# Substitutions in a minibinder against a Clostridioides difficile aminotransferase-fold enzyme

The target was an aminotransferase class I/II-fold pyridoxal phosphate-dependent enzyme from Clostridioides difficile.

Target sequence: MSQVQVIEFLKKYNLNEHIEKIRAEYKKRCLLMLDAMKKHFPEEAKYTEPDGGMFIWVELPESINVDDLLDKAIDAGVAYVSGESFFANNGPKNTMRLNYTTMSEEQIVKGVEILAEVIKKELNYACE

Starting minibinder: GPSGKPIYNFAMGRPFELLGMPDPPLNMTNAEQIAVQRMALEKMTDERERRNTERIIRMLEEQ

A model of the two together, with the target as the first chain:
């Protein structure tokens, strides 16, 4: 996809008539995401529970560096943004931010399951 | 993706923020995600964030 095609794609998705439809869908996907996290995330993983919007924040135990964990997550087919990216200086290394809006509902659920397994392995859940 | 392996990318919010676009679209293809990530990469100055973004692009390309 060329840069011109990307710009035209982005203009299409920023049309005002489109935004209200998207925000209703964001809320639906947020609830689906939170339900999957409740089912699959280990107790040590703390996360926000927004009523909608585009992001959920996850905090892992301080011993876990999510930049280091990202390599293992990518090997499993899952990616996220390190929370440190949102701080000017020396942000916490144990947080990540998840955006769930660009995937289908089925992908959200499966992605949460895989991410949960990556986190559990790092916490040494059932490492036998 | 081109390889058929599924990808679960929770990282698409940040690129749209860097491009000044507040609401990511629903249900993006891998090709669309790669294109947006590459445009966002051009606006990134932090080397750790750039490295992580390059890894995500490679993941998307291999799928």
């Amino acid at each position: 996809m060329s840069q011109v095609q990307v710009i035209e794609f982005l203009k299409k998705y920023n049309l005002n008539e489109h935004i209200e439809k998207i925000r209703a869908e964001y809320k639906k996907r947020c609830l689906l995401m939170l339900d999957a996290m409740k089912k699959h995330f280990p107790e040590e993983a703390k996360y926000t529970e927004p009523d909608g919007g585009m992001f959920i924040w996850v905090e892992l135990p301080e011993s876990i560096n999510v930049d280091d964990l990202l390599d293992k997550a990518i090997d499993a087919g899952v990616a996220y943004v390190s929370g440190e990216s949102f701080f000017a200086n020396n942000g916490p290394k144990n947080t990540m931010r998840l955006n769930y809006t660009t995937m289908s509902e089925e992908q959200i659920v499966k992605g949460v399951e895989i991410l949960a397994e990556v986190i559990k392995k790092e916490l040494n859940y059932a490492c036998e | 993706g081109p390889s058929g392996k599924p990808i679960y990318n929770f990282a698409m919010g940040r690129p749209f923020e860097l491009l000044g676009m507040p609401d990511p679209p629903l249900n993006m293809t891998n090709a669309e995600q790669i294109a947006v990530q590459r445009m966002a990469l051009e606006k990134m100055t932090d080397e750790r964030e750039r490295r992580n973004t390059e890894r995500i692009i490679r993941m998307l390309e291999e799928q």

All structures and binding changes described here were predicted by a computational model, not measured.

## Round 1: N52D

N52D was predicted to be neutral and was not kept. In the binder's third helix, Asn52 had hydrogen-bonded to target Asp67 and packed against Leu70. Aspartate retained the packing but set its negative charge near Asp67, a normally unfavorable pairing that was apparently tolerated here.

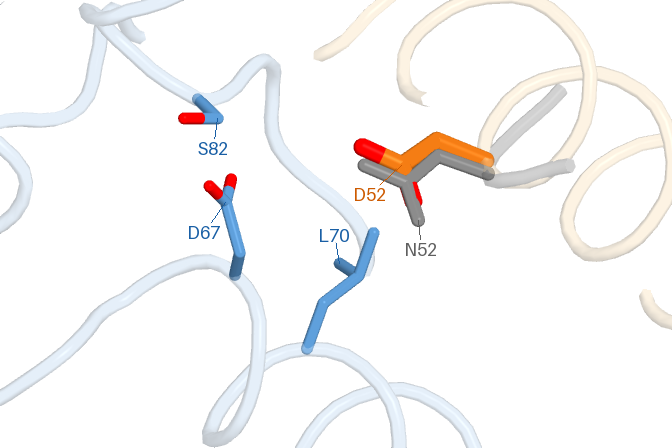
N52D beside target Asp67, Leu70 and Ser82, with the old side chain gray, the new one orange and target residues blue. Throughout, dashed lines are the polar contacts of just the one model drawn; some don't hold up in repeat predictions, and the text doesn't count them.

## Round 2: N9P

N9P brought a large predicted loss and was discarded. Proline packed against target Met103, which Asn9 had only grazed. However, the flanking binder residues, Tyr8 and Phe10, formed backbone hydrogen bonds with target Gly77, Ala79 and Asn99. Those bonds persisted, but proline's rigid ring may have strained the loop that made them.

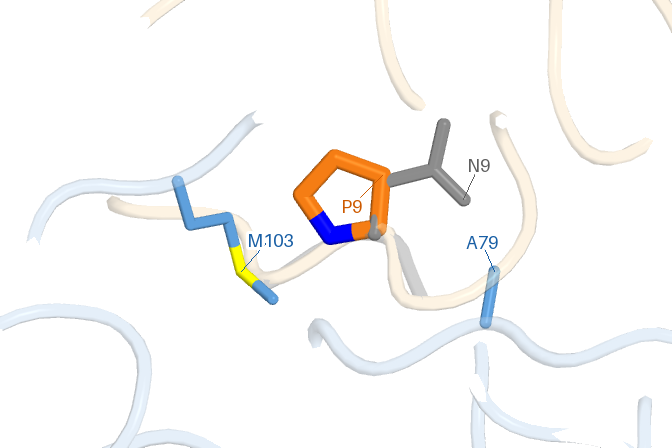
N9P with target Ala79 and Met103.

## Round 3: M39F

M39F ranked about level with the working design, which stayed unchanged. In the binder's second helix, methionine had rested on target Val6, whereas phenylalanine lay against Gln3 and Ile7. One hydrophobic contact seemingly compensated for the other.

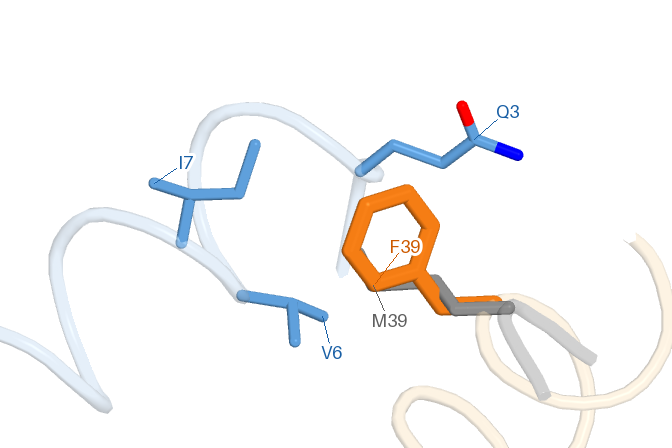
M39F with target Gln3, Val6 and Ile7.

## Round 4: A11F

A11F was predicted to be deleterious and was dropped. Ala11, in the binder's N-terminal loop, had packed against target Tyr80, and phenylalanine touched Ala79 as well. Elsewhere, binder Asp23 lost its salt bridge to target Arg23, and binder Phe16 and Pro25 lost packing, suggesting that the bulky ring disturbed the wider fit.

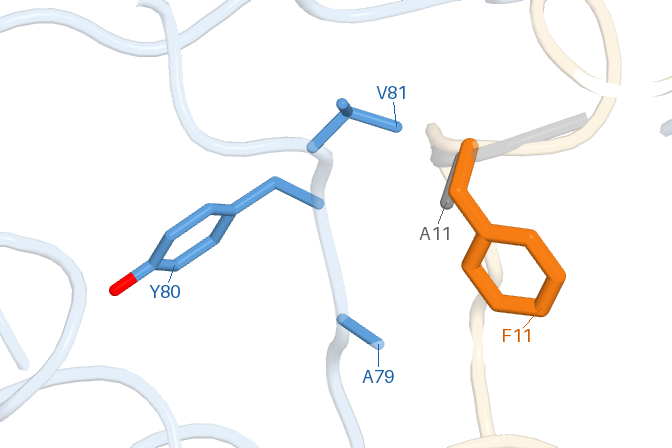
A11F with target Ala79, Tyr80 and Val81.

## Round 5: E32F

E32F ranked far lower and was rejected. Glu32, in the binder's second helix, had lain against target Met1 and Phe9. An aromatic ring might seem suited to such neighbors, but the variant could not be placed reliably on the target, leaving the cause uncertain.

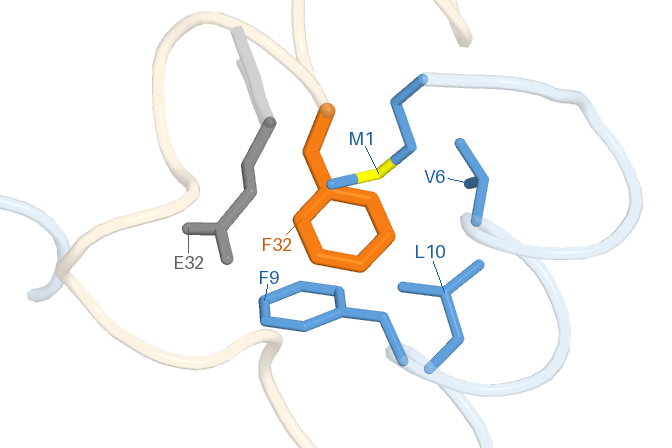
E32F, with the variant laid onto the earlier design's pose, near target Met1, Val6, Phe9 and Leu10.

## Round 6: E54R

E54R was predicted to be beneficial, and the variant became the working design. Neither side chain at this third-helix position touched the target consistently, so direct contacts did not explain the gain. The charge reversal may have suited the acidic target surface facing this helix. Elsewhere, binder Tyr8 gained packing against target Met103, while binder Phe16 and Arg48 gave up contacts.

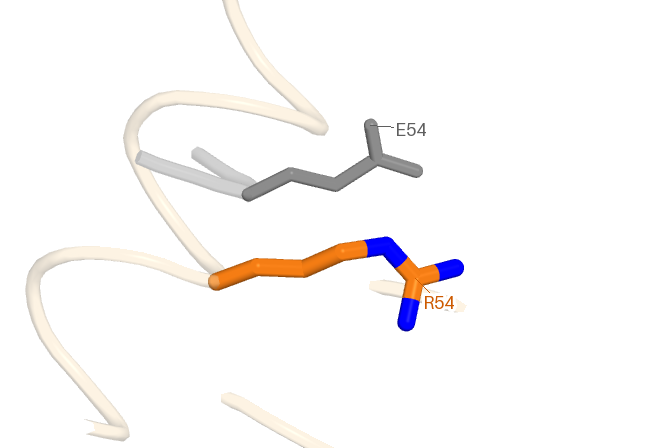
E54R, with no target residue close enough to be drawn.

## Round 7: N52R

N52R produced a predicted gain and was carried forward alongside E54R. In the working design, Asn52 had only packed against target Leu70 and Ile74. Arginine kept that packing, formed salt bridges with target Asp67 and Asp71, and hydrogen-bonded to the Asp67 backbone. Its long stem and positive tip probably satisfied both parts of this hydrophobic and acidic patch, as neither asparagine nor aspartate could.

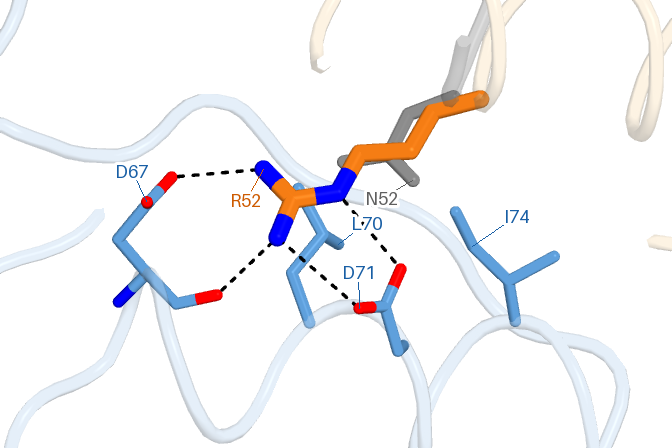
N52R with target Asp67, Leu70, Asp71 and Ile74.

## Round 8: Y8E

Y8E was predicted to be harmful and was set aside. Glutamate preserved the binder loop's backbone hydrogen bonds to target Gly77 and Ala79 and still touched Gln107, Lys110 and Gly111. It lacked tyrosine's packing against target Met103 and Ile114, so the broad aromatic ring probably mattered for covering these nonpolar side chains.

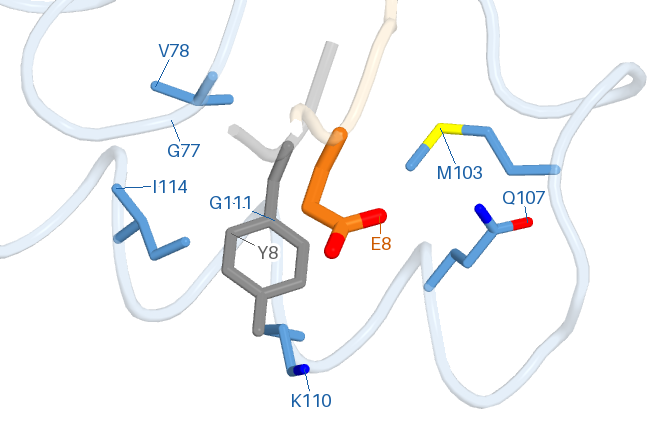
Y8E with target Gly77, Val78, Met103, Gln107, Lys110, Gly111 and Ile114.

## Round 9: D23Y

D23Y left the ranking essentially unchanged and was not adopted. Asp23, in the loop after the binder's first helix, had packed against target Met54. Tyrosine merely brushed target Met54 and Tyr26, finding little use for its larger surface.

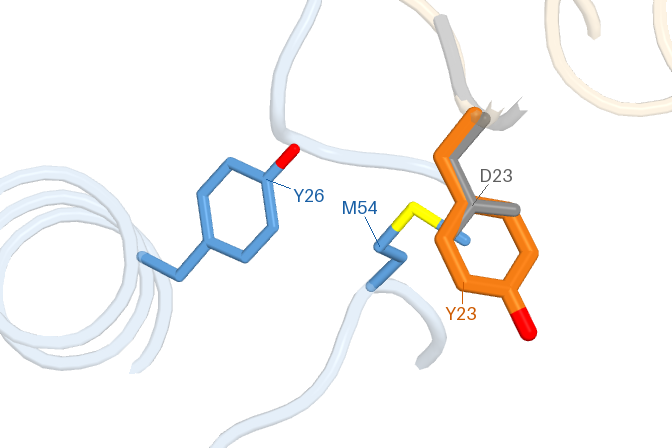
D23Y with target Tyr26 and Met54.

## Round 10: A11I

A11I ranked lower, so the binder kept its alanine. Isoleucine retained the contacts with target Ala79 and Tyr80 and also reached Val81. As with phenylalanine, extra contact came with a predicted loss, suggesting that this position beside the paired backbones had little room for bulk.

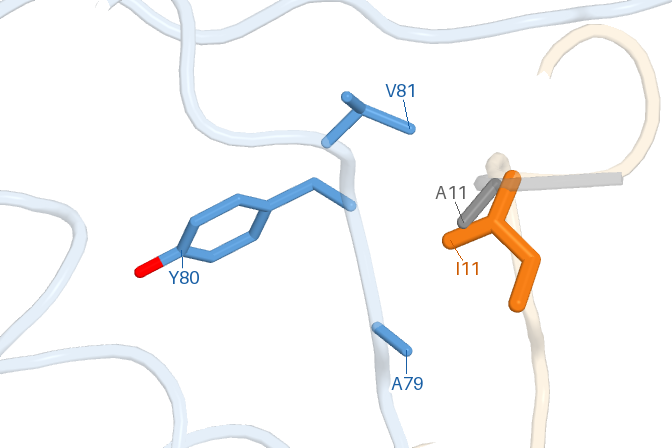
A11I with target Ala79, Tyr80 and Val81.

## Round 11: R55M

R55M was predicted to be strongly deleterious and was discarded. From the binder's third helix, Arg55 had packed against target Ile74 and formed a salt bridge with Asp75. Methionine lay against target Ile74 and Asp71 but offered no charge. The missing salt bridge was the likeliest cause, although binder Leu26 also lost contact with target Thr101.

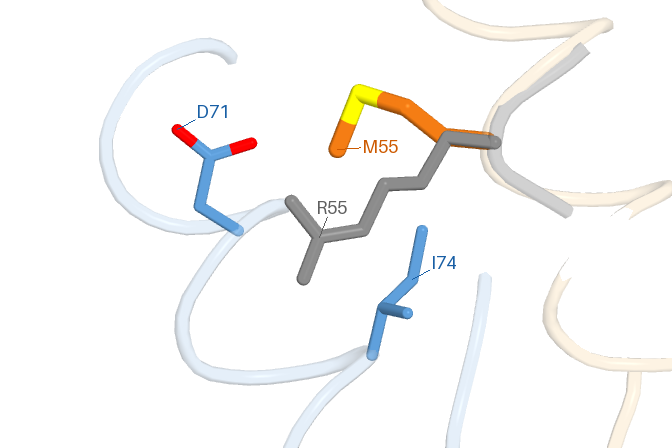
R55M, with the old binder laid onto the new pose, beside target Asp71 and Ile74.

## Round 12: I7Y

A large predicted loss followed I7Y, which was rejected. Ile7, in the binder's N-terminal loop, had nestled against target Ile74, Gly77 and Val78, whereas tyrosine only skimmed Gly77 and Gln107. Contacts also shifted elsewhere, with binder Tyr8 leaving target Met103. The ring apparently could not occupy the niche that suited a compact, branched side chain.

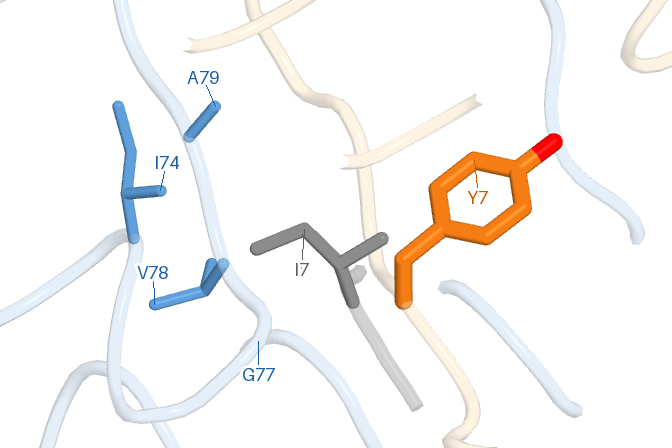
I7Y with target Ile74, Gly77, Val78 and Ala79.

## Round 13: R51K

R51K was predicted to be harmless but no improvement, and arginine stayed. Arg51, in the binder's third helix, had formed a salt bridge with target Asp71, while lysine made no lasting contact. The bridge seemed dispensable, perhaps because binder Arg52 also engaged Asp71.

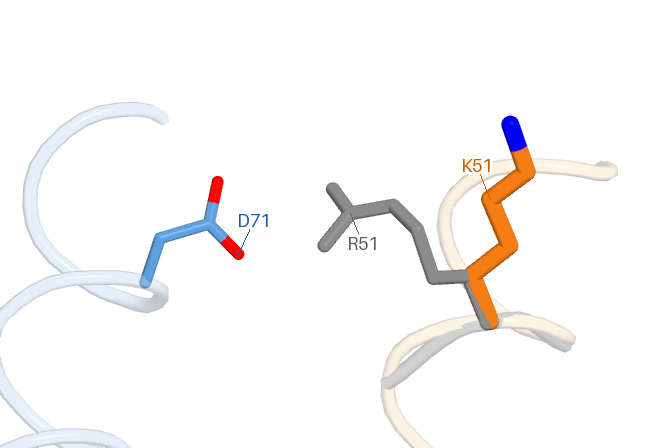
R51K with target Asp71.

## Round 14: F16V

F16V made no appreciable difference to the ranking and was not kept. By this stage Phe16, in the binder's first helix, had no persistent target contact, and valine made none either. Shrinking it therefore probably removed little from the interface.

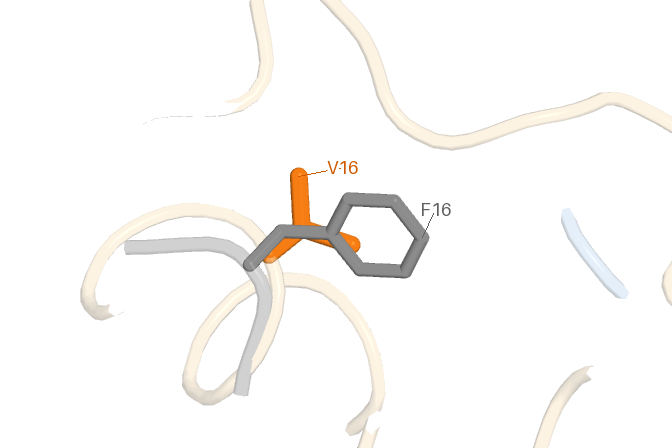
F16V, with no target residue near enough to show.

## Round 15: L26I

L26I was predicted to be neutral, and leucine remained. In the loop between the binder's first and second helices, both isomers packed against target Glu25 and Tyr26, with isoleucine touching Ile22 in place of Thr101. Binder Asn27 also gained a hydrogen bond to the backbone of target Ser104. The site appeared to accept either branching pattern.

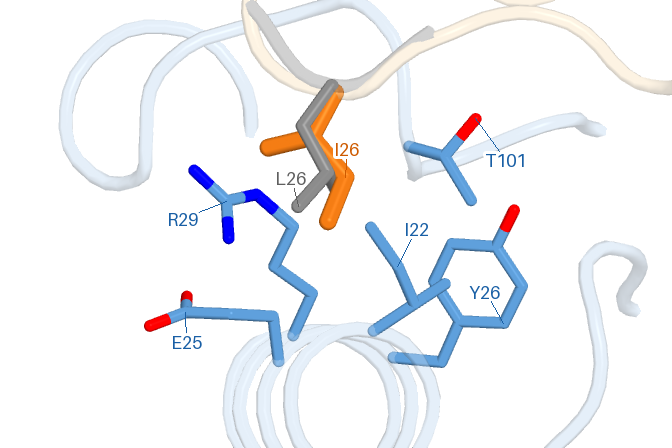
L26I with target Ile22, Glu25, Tyr26, Arg29 and Thr101.

## Round 16: I7K

I7K ranked lower than the working design and was dropped. Like tyrosine, lysine lost isoleucine's packing against target Ile74 and Val78 and only grazed Gly77 and Gln107. Binder Asn27 and Arg52 also lost hydrogen bonds to the target backbone. A flexible, charged chain was presumably a poor match for this small nonpolar niche.

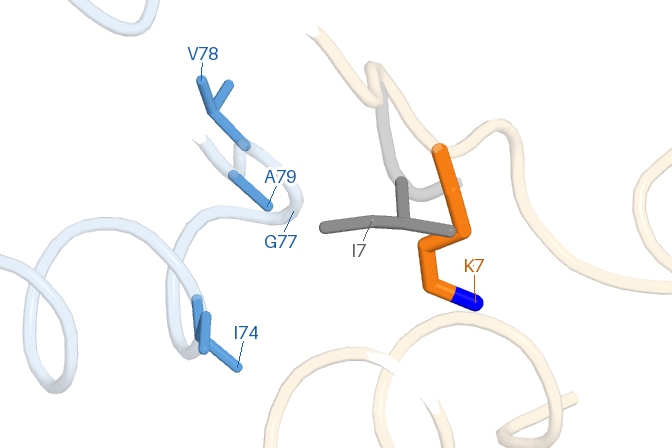
I7K with target Ile74, Gly77, Val78 and Ala79.

## Round 17: P15Y

P15Y gave neither a predicted gain nor a loss and was not retained. Proline and tyrosine alike made no stable target contact from the binder's first helix. The salt bridge between binder Arg51 and target Asp71 disappeared, again without evident cost.

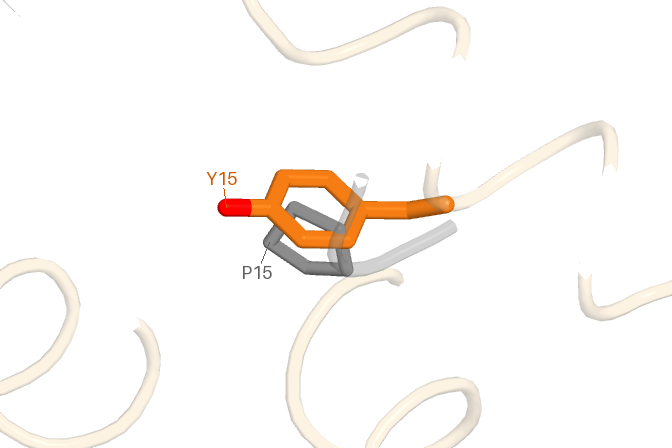
P15Y, with no target residue within drawing range.

## Round 18: N9P

N9P, now made in the design carrying both new arginines, was again predicted to be harmful, though less severely, and was discarded. Proline once more packed against target Met103, which asparagine had scarcely touched. Neighboring binder Phe10 gained contact with target Asn99 but lost it with Val78, consistent with a stiffened loop seating that ring differently.

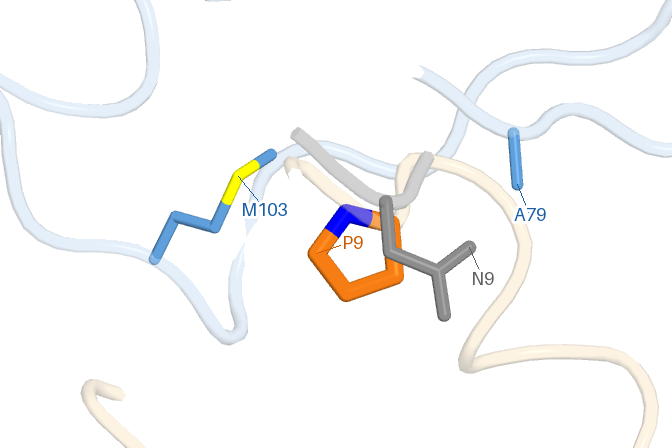
N9P with target Ala79 and Met103.

## The final design

The best design was the one from round 7, carrying N52R+E54R. It ranked far higher than the starting minibinder, and its interface was predicted with confidence.

Final minibinder: GPSGKPIYNFAMGRPFELLGMPDPPLNMTNAEQIAVQRMALEKMTDERERRRTRRIIRMLEEQ

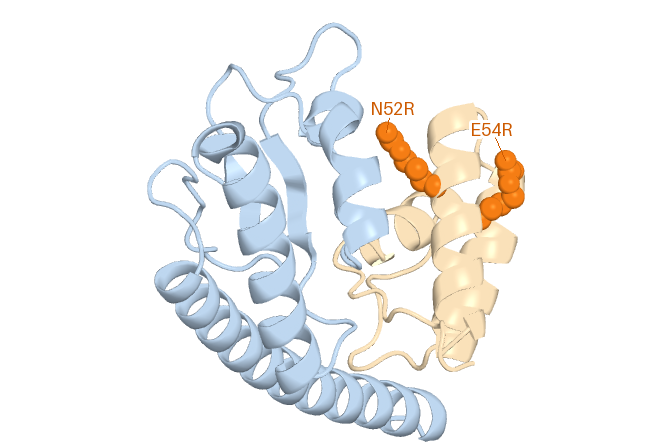
The final complex, with the target pale blue, the binder pale orange and side chains that differ from the start as orange spheres.

## What the predictions favored

The modelled interface rested largely on the binder's N-terminal loop, whose backbone paired with target Gly77, Ala79 and Asn99. Here the predictions favored a compact hydrophobe at position 7, an aromatic ring at 8 and a small residue at 11. Binder Phe10, never varied, packed among target Met33, Val78, Leu98, Met103 and Val112. Further along, binder Leu26 rested on target Glu25 and Tyr26, and the backbone of binder Asn27 and Met28 bonded to target Thr101 and Thr102.

On the binder's third helix, the predictions favored positive charge opposite target Asp67, Asp68, Asp71 and Asp75. Arginine suited positions 52 and 55, where it combined salt bridges with packing against target Ile74, and it was also preferred to glutamate at 54 without direct contact. The substitutions tried at binder positions 15, 16, 23, 26, 39 and 51 changed little.

The predictions argued against tyrosine or lysine at binder position 7, glutamate at 8, proline at 9, bulk at 11, phenylalanine at 32 and loss of the positive charge at 55.